Fitting a nanobody to a charged face of a putative quinol monooxygenase

A surface that mixes charged and oily side chains poses an awkward problem: a binder has to cover the hydrocarbon without stranding charges away from water. This site on a putative quinol monooxygenase from Alteromonadaceae is such a surface, with helices rich in lysine and glutamate lying beside strands that carry isoleucine, tyrosine and arginine.

Target sequence: GRSDAFTRGGFAIMPHATAPLSLMLYVVEKEVSLKKIILSGYIDVPNDQIKLVKSALPKHIELTQQENGCLTFKVTQRTNEPNIFDVYEEFVDKEAFEKHQKRVSNSDWGIASKNALRHYVITEV

Starting nanobody: QVQLQESGGGLVQPGGSLRLSCAASGTNIRYNYVGWYRQAPGKERELVASISILSSTKYAESVEGRFTISRDNVKNTLYLQMNSLKPEDTAMYYCRDDFSRSWGQGTQVTVSS

A model of the two together, with the target as the first chain:
Amino acid sequence: GRSDAFTRGGFAIMPHATAPLSLMLYVVEKEVSLKKIILSGYIDVPNDQIKLVKSALPKHIELTQQENGCLTFKVTQRTNEPNIFDVYEEFVDKEAFEKHQKRVSNSDWGIASKNALRHYVITEV
Amino acid sequence: QVQLQESGGGLVQPGGSLRLSCAASGTNIRYNYVGWYRQAPGKERELVASISILSSTKYAESVEGRFTISRDNVKNTLYLQMNSLKPEDTAMYYCRDDFSRSWGQGTQVTVSS
Repeated sequence: GRSDAFTRGGFAIMPHATAPLSLMLYVVEKEVSLKKIILSGYIDVPNDQIKLVKSALPKHIELTQQENGCLTFKVTQRTNEPNIFDVYEEFVDKEAFEKHQKRVSNSDWGIASKNALRHYVITEV
Repeated sequence: QVQLQESGGGLVQPGGSLRLSCAASGTNIRYNYVGWYRQAPGKERELVASISILSSTKYAESVEGRFTISRDNVKNTLYLQMNSLKPEDTAMYYCRDDFSRSWGQGTQVTVSS
């Protein structure tokens, strides 16, 4: 949760008691147990689509790492199985993870990887 | 090849119920964002219900409380239970897998006395 908070607004608040309390109306988030979302596994890309998926991957990583709530994002092509890309992701909470999934489905990566088969384990920690 | 095949549509009286099914092959819907859309004649296709990879559900306001989306990961099948059907629910209903960007052929639901 936030230990800060500001609701100071203009001057309407002044006579009294200070101050800080006008901010007690802001939401205290500490009772919500935020669990990270961890996704690990791999995708299996059709052989004739490997080059397309590979070419879209650098931008996909860049955009994902810029998302609020992305803690870790790694995608690595296997050396001896070029159709297999290992995936490891950590997001701060469910909301961040689901926003990521929605952005990906509409992204260049989503288009490039649309025929890949996903094999994931998803956990909340 | 991803294939989605809807079934379960039909003609029903107002207040009745139908259960739509969408059998999927070539993809594992347990790892996908999937949903039901509908399109009435002359209207744009609209989202009816969706279920996320984390099994979070969302519904259009017009159907909330009456429709329930679910999936069976063993049968690889998405369902839409439709209760308290109204004439306004008349439409072609489509299954969609957002990951593969695939649509089914649709199943017609007609609510009419």

All structures and binding effects here were computed from models of the complex, and none was measured. Each mutant was built on the best design so far and compared with it. Edits always refer to the nanobody, and numbering runs sequentially along each chain, without an antibody scheme.

The first mutant carried S52→R in CDR2, where serine hydrogen-bonded to the target's E98. It was predicted to impair binding and was set aside. No reliable pose emerged. Arginine complements glutamate in charge, but was probably too long for a gap that serine already bridged.

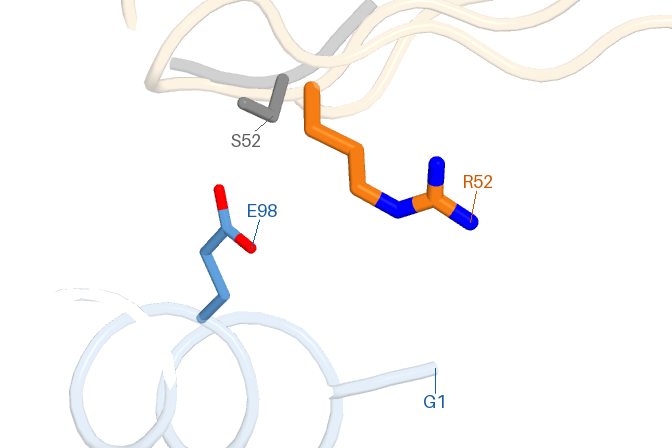
S52→R beside the target's E98, with the old side chain gray, the new one orange and target residues blue. Each close-up shows one of several predicted models, with close polar atoms joined by dashes; only those that persist from model to model count as bonds in the text.

Next, S52→T and S56→T replaced CDR2 serines that both hydrogen-bonded to the target's E98. The pair was computed to be favorable and was kept. T52 retained its bond and also rested against E98, while T56 bonded to both K94 and E98 on the target. Threonine likely suited this spot by adding a methyl group without giving up the hydroxyl.

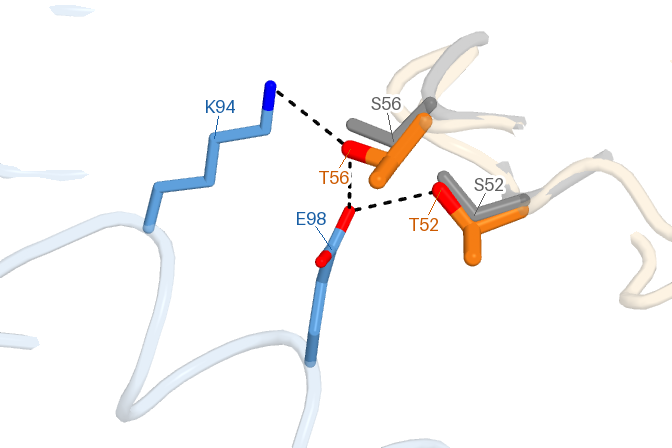
S52→T and S56→T with the target's K94 and E98.

T52→I removed that hydroxyl near the target's E98, and D98→T replaced a CDR3 aspartate that only grazed the target's K102 and S105. Predicted binding was sharply impaired, with no dependable pose. Isoleucine cannot hydrogen-bond to a carboxylate, a plausible cause, though the lost aspartate may also have mattered.

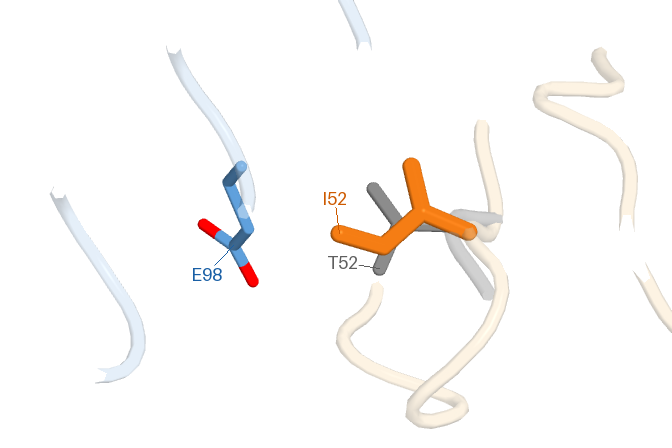
T52→I next to the target's E98.

Y33→E changed a CDR1 residue with no lasting contact, while F99→M changed a CDR3 ring lying against the target's K114 and R118. This mutant was predicted to improve binding and was carried forward. E33 formed a salt bridge with the target's K102, and M99 settled against V104, S105 and R118. Charge pairing and a more flexible side chain may have outweighed the loss of hydrogen bonds from the nanobody's Y31 and N32 to R118.

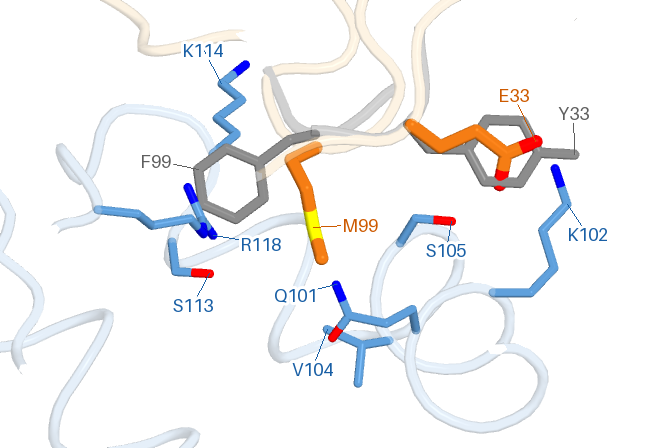
Y33→E and F99→M among the target's K102, V104, S105, K114 and R118.

Then came Y31→S and I53→M. The tyrosine had leaned on the target's R118 and Y120 and bonded to the Y120 backbone, and the isoleucine had touched F97 and I122. The computed effect was favorable, so both edits stayed. S31 hydrogen-bonded to the backbone of R118 and Y120, and M53 extended its reach to the target's Q101 and Y120. The nanobody's N28 gained a bond to the R118 backbone, although its D98 lost a salt bridge to K102. A smaller residue may have let CDR1 approach the strand while methionine filled space nearby.

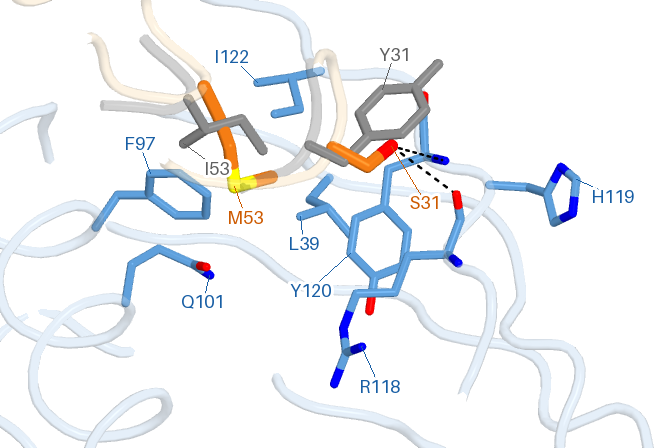
Y31→S and I53→M with the target's F97, Q101, R118, Y120 and I122.

In CDR1, T27→P and N32→Y replaced residues that just brushed the target's L117 and R118, respectively. The combination was predicted to impair binding and was dropped. Each new side chain made firmer contact with the same neighbor, so the contacts did not explain the result. Proline may have constrained the loop.

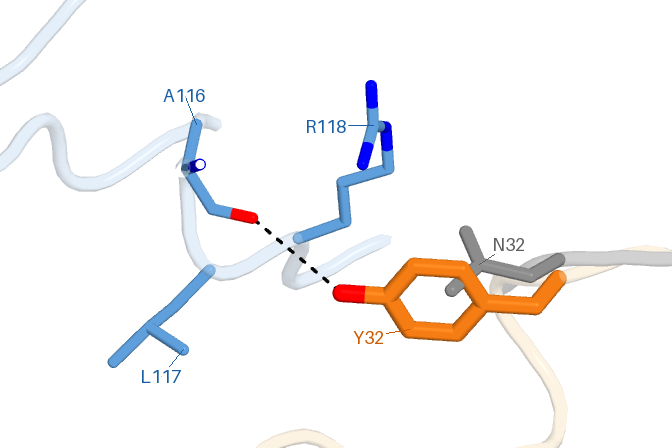
N32→Y near the target's A116, L117 and R118.

L54→N altered a CDR2 leucine nestled among the target's I37, K94, F97 and E98, and S100→M altered a CDR3 serine at the fringe of K114. Together they were computed to be strongly unfavorable, and the pose became uncertain. Putting a polar amide into a largely oily patch was the likelier problem.

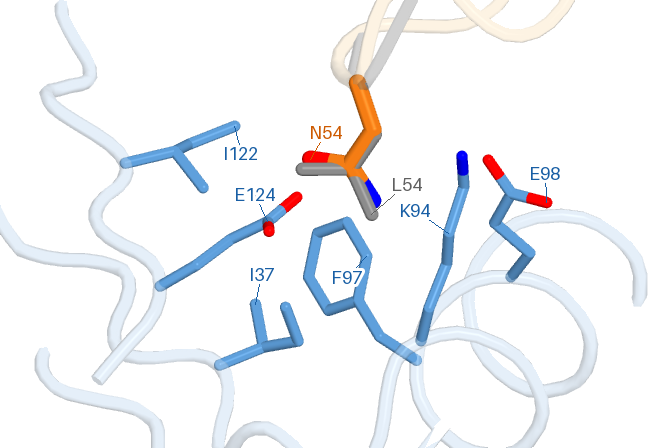
L54→N laid onto the earlier design's pose, with the target's I37, K94, F97 and E98.

Another mutant paired N32→D, at the edge of the target's R118, with M99→Y, where methionine met V104, S105 and R118. The prediction was for impaired binding, and neither edit was kept. D32 did form a salt bridge with R118, and Y99 bonded to the target's S113 and lay against K114 and R118. These gains may not have repaid the lost contact with V104 and S105, or the cost of stripping water from aspartate.

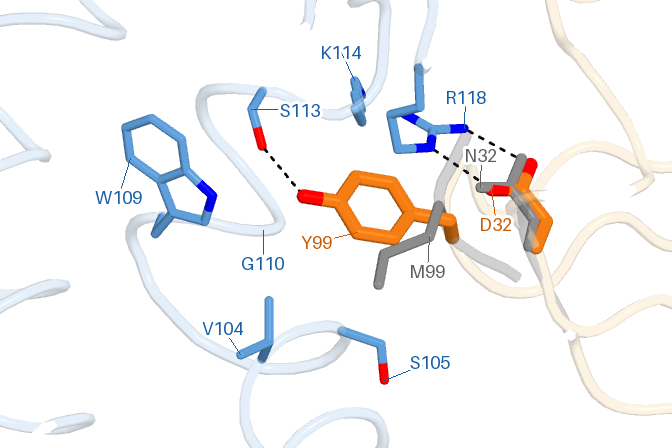
N32→D and M99→Y with the target's V104, S105, S113, K114 and R118.

N32→V was tried alone, again replacing the asparagine that skimmed the target's R118. It was computed to be favorable and joined the best design so far. Valine made scarcely any contact either. The nanobody's D98 gained a hydrogen bond to the target's S105 and its S31 lost the bond to the R118 backbone, leaving no clear explanation.

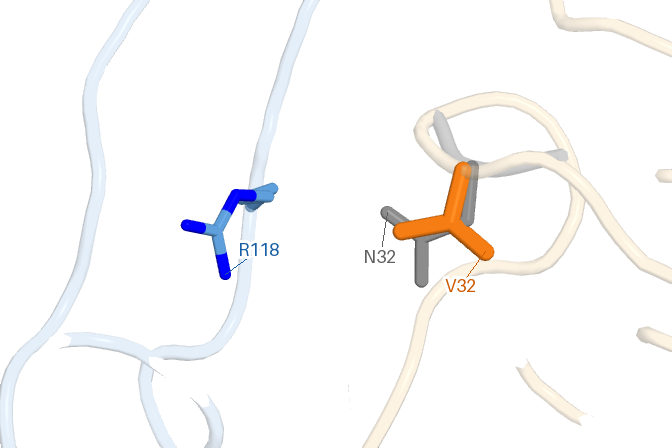
N32→V beside the target's R118.

S31→R replaced the serine that sat against the target's R118 and Y120 and bonded to the Y120 backbone. This was predicted to impair binding severely, and no convincing pose was found. Tyrosine had fitted here earlier, so a positive charge beside R118 seemed a better explanation than bulk alone.

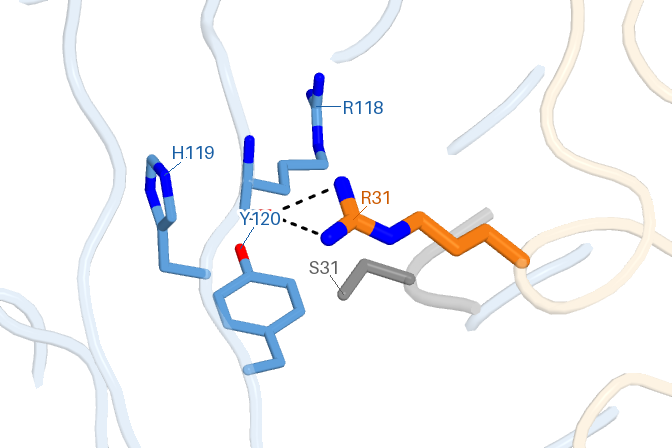
S31→R with the target's R118, H119 and Y120.

V32→W put a large ring where valine had hardly reached the target's R118. The edit was predicted to improve binding and was retained. W32 contacted the target's Q101, V104, S105, R118 and Y120 and hydrogen-bonded to the Q101 backbone. The nanobody's S31 traded its bond to Y120 for one to Q101, its M53 reached L39, and its L54 backbone bonded to K94. The indole probably filled the space between helix and strand while anchoring itself through its NH, which the earlier tyrosine lacked.

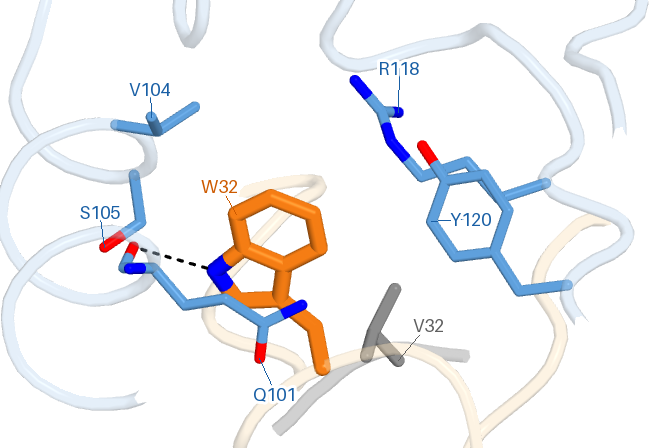
V32→W among the target's Q101, V104, S105, R118 and Y120.

T27→I changed a residue in glancing contact with the target's L117. It came with L54→I, where leucine touched the target's I37, K94, F97 and I122 and bonded to K94 through its backbone. The mutant was computed to be unfavorable and was discarded. I27 remained peripheral, while I54 touched E98 but lost I37, I122 and the backbone bond. The nanobody's S31 and T56 also lost bonds to Q101 and K94, respectively. Branching nearer the backbone may have spoiled the fit at position 54.

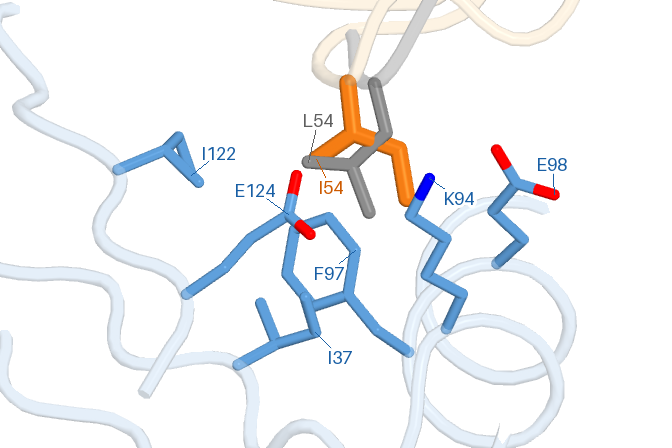
L54→I with the target's I37, K94, F97, E98 and I122.

R30→S removed a CDR1 arginine with no persistent target contact, and L54→F enlarged the leucine in that same patch. A large impairment of binding was predicted, without a trustworthy pose. The ring may have been too bulky, but the arginine's removal could equally have been responsible.

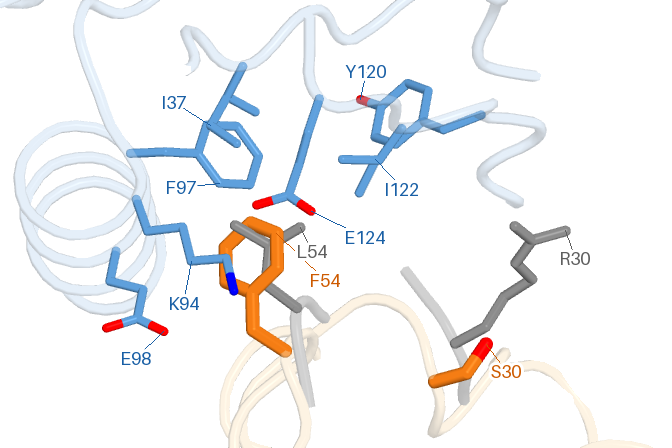
R30→S and L54→F with the target's I37, K94, F97, Y120 and I122.

G26→K, at a CDR1 glycine just within reach of the target's L117, was combined with L54→I at the leucine beside I37 and F97. This proved strongly unfavorable in the computation. K26 added no real contact, and I54 again lost I37 and the backbone bond to K94. The nanobody's S31 and W32 lost their bonds to the target's Q101, and its M53 left L39. Replacing glycine may have distorted CDR1 on top of a poorer fit at 54.

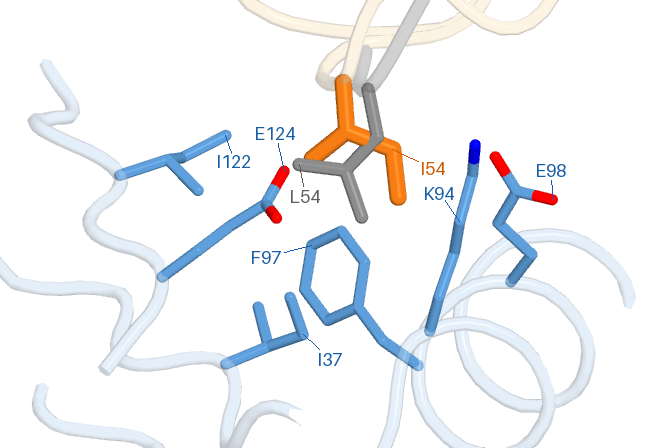
L54→I among the target's I37, K94, F97, E98 and I122.

L54→F was also paired with S100→I, changing the same leucine along with the serine that grazed the target's K114. These edits were predicted to impair binding greatly, and the model gave no settled pose. The recurrence suggested that phenylalanine crowded the patch, although it was never tested alone.

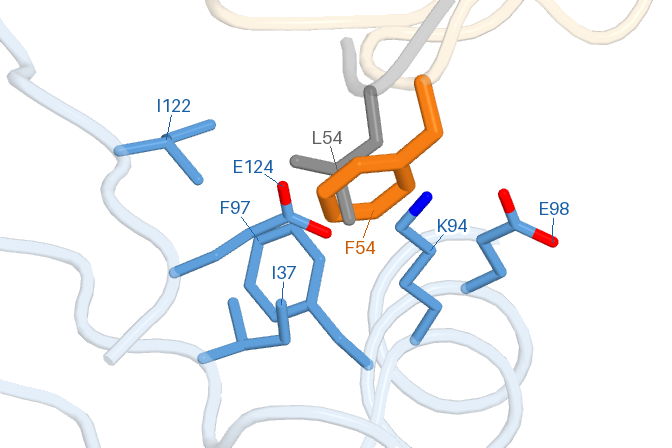
L54→F with the target's I37, K94, F97 and I122.

R30→L, on its own, replaced the arginine that had no regular partner on the target. It was computed to be highly unfavorable. Leucine found no partner either, but the nanobody's N28 lost its bond to the target's R118 backbone, S31 lost its bond to Q101, and W32 switched from the Q101 backbone to its side chain. R30 may have supported the shape of CDR1 indirectly.

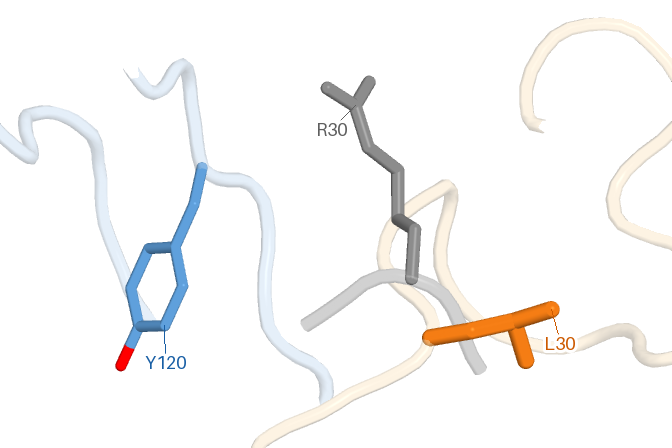
R30→L near the target's Y120.

The best design overall was the one completed by V32→W, which also carried Y31→S, Y33→E, S52→T, I53→M, S56→T and F99→M. Its interface was modelled with confidence, and it was predicted to bind far better than the starting nanobody.

Final design: QVQLQESGGGLVQPGGSLRLSCAASGTNIRSWEVGWYRQAPGKERELVASITMLSTTKYAESVEGRFTISRDNVKNTLYLQMNSLKPEDTAMYYCRDDMSRSWGQGTQVTVSS

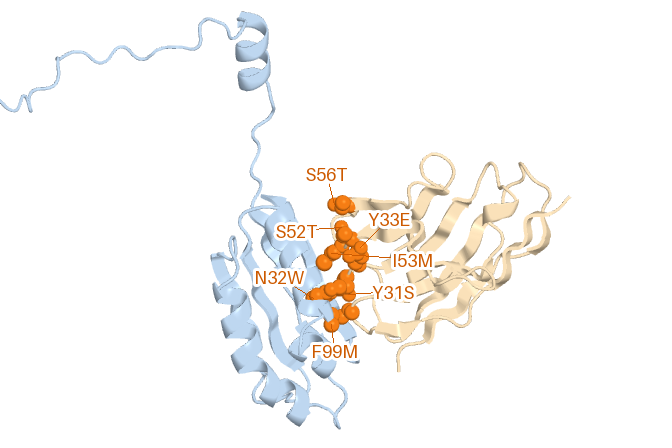
The final complex, with the target pale blue, the nanobody pale orange and side chains that differ from the start shown as orange spheres.

For this target, the predictions favored tryptophan at nanobody position 32, between the target's Q101 helix and its R118–Y120 strand, with methionine at 53 and leucine at 54 covering the oily patch around the target's F97 and I122. They favored small hydroxyl side chains at 52 and 56 for the target's E98 and K94, acids at 33 and 98 for its K102, serine at 31, and methionine at 99 against its R118. The nanobody's N28 and R101 added hydrogen bonds to the target's backbone.

The predictions argued against arginine at 31 or 52 and against replacing the nanobody's R30, despite its lack of steady contacts. Every mutant that replaced L54 also fared worse, though each carried a second edit. Across the site, a plausible charge pair was not enough, and the favored side chains also had the size and shape to fit.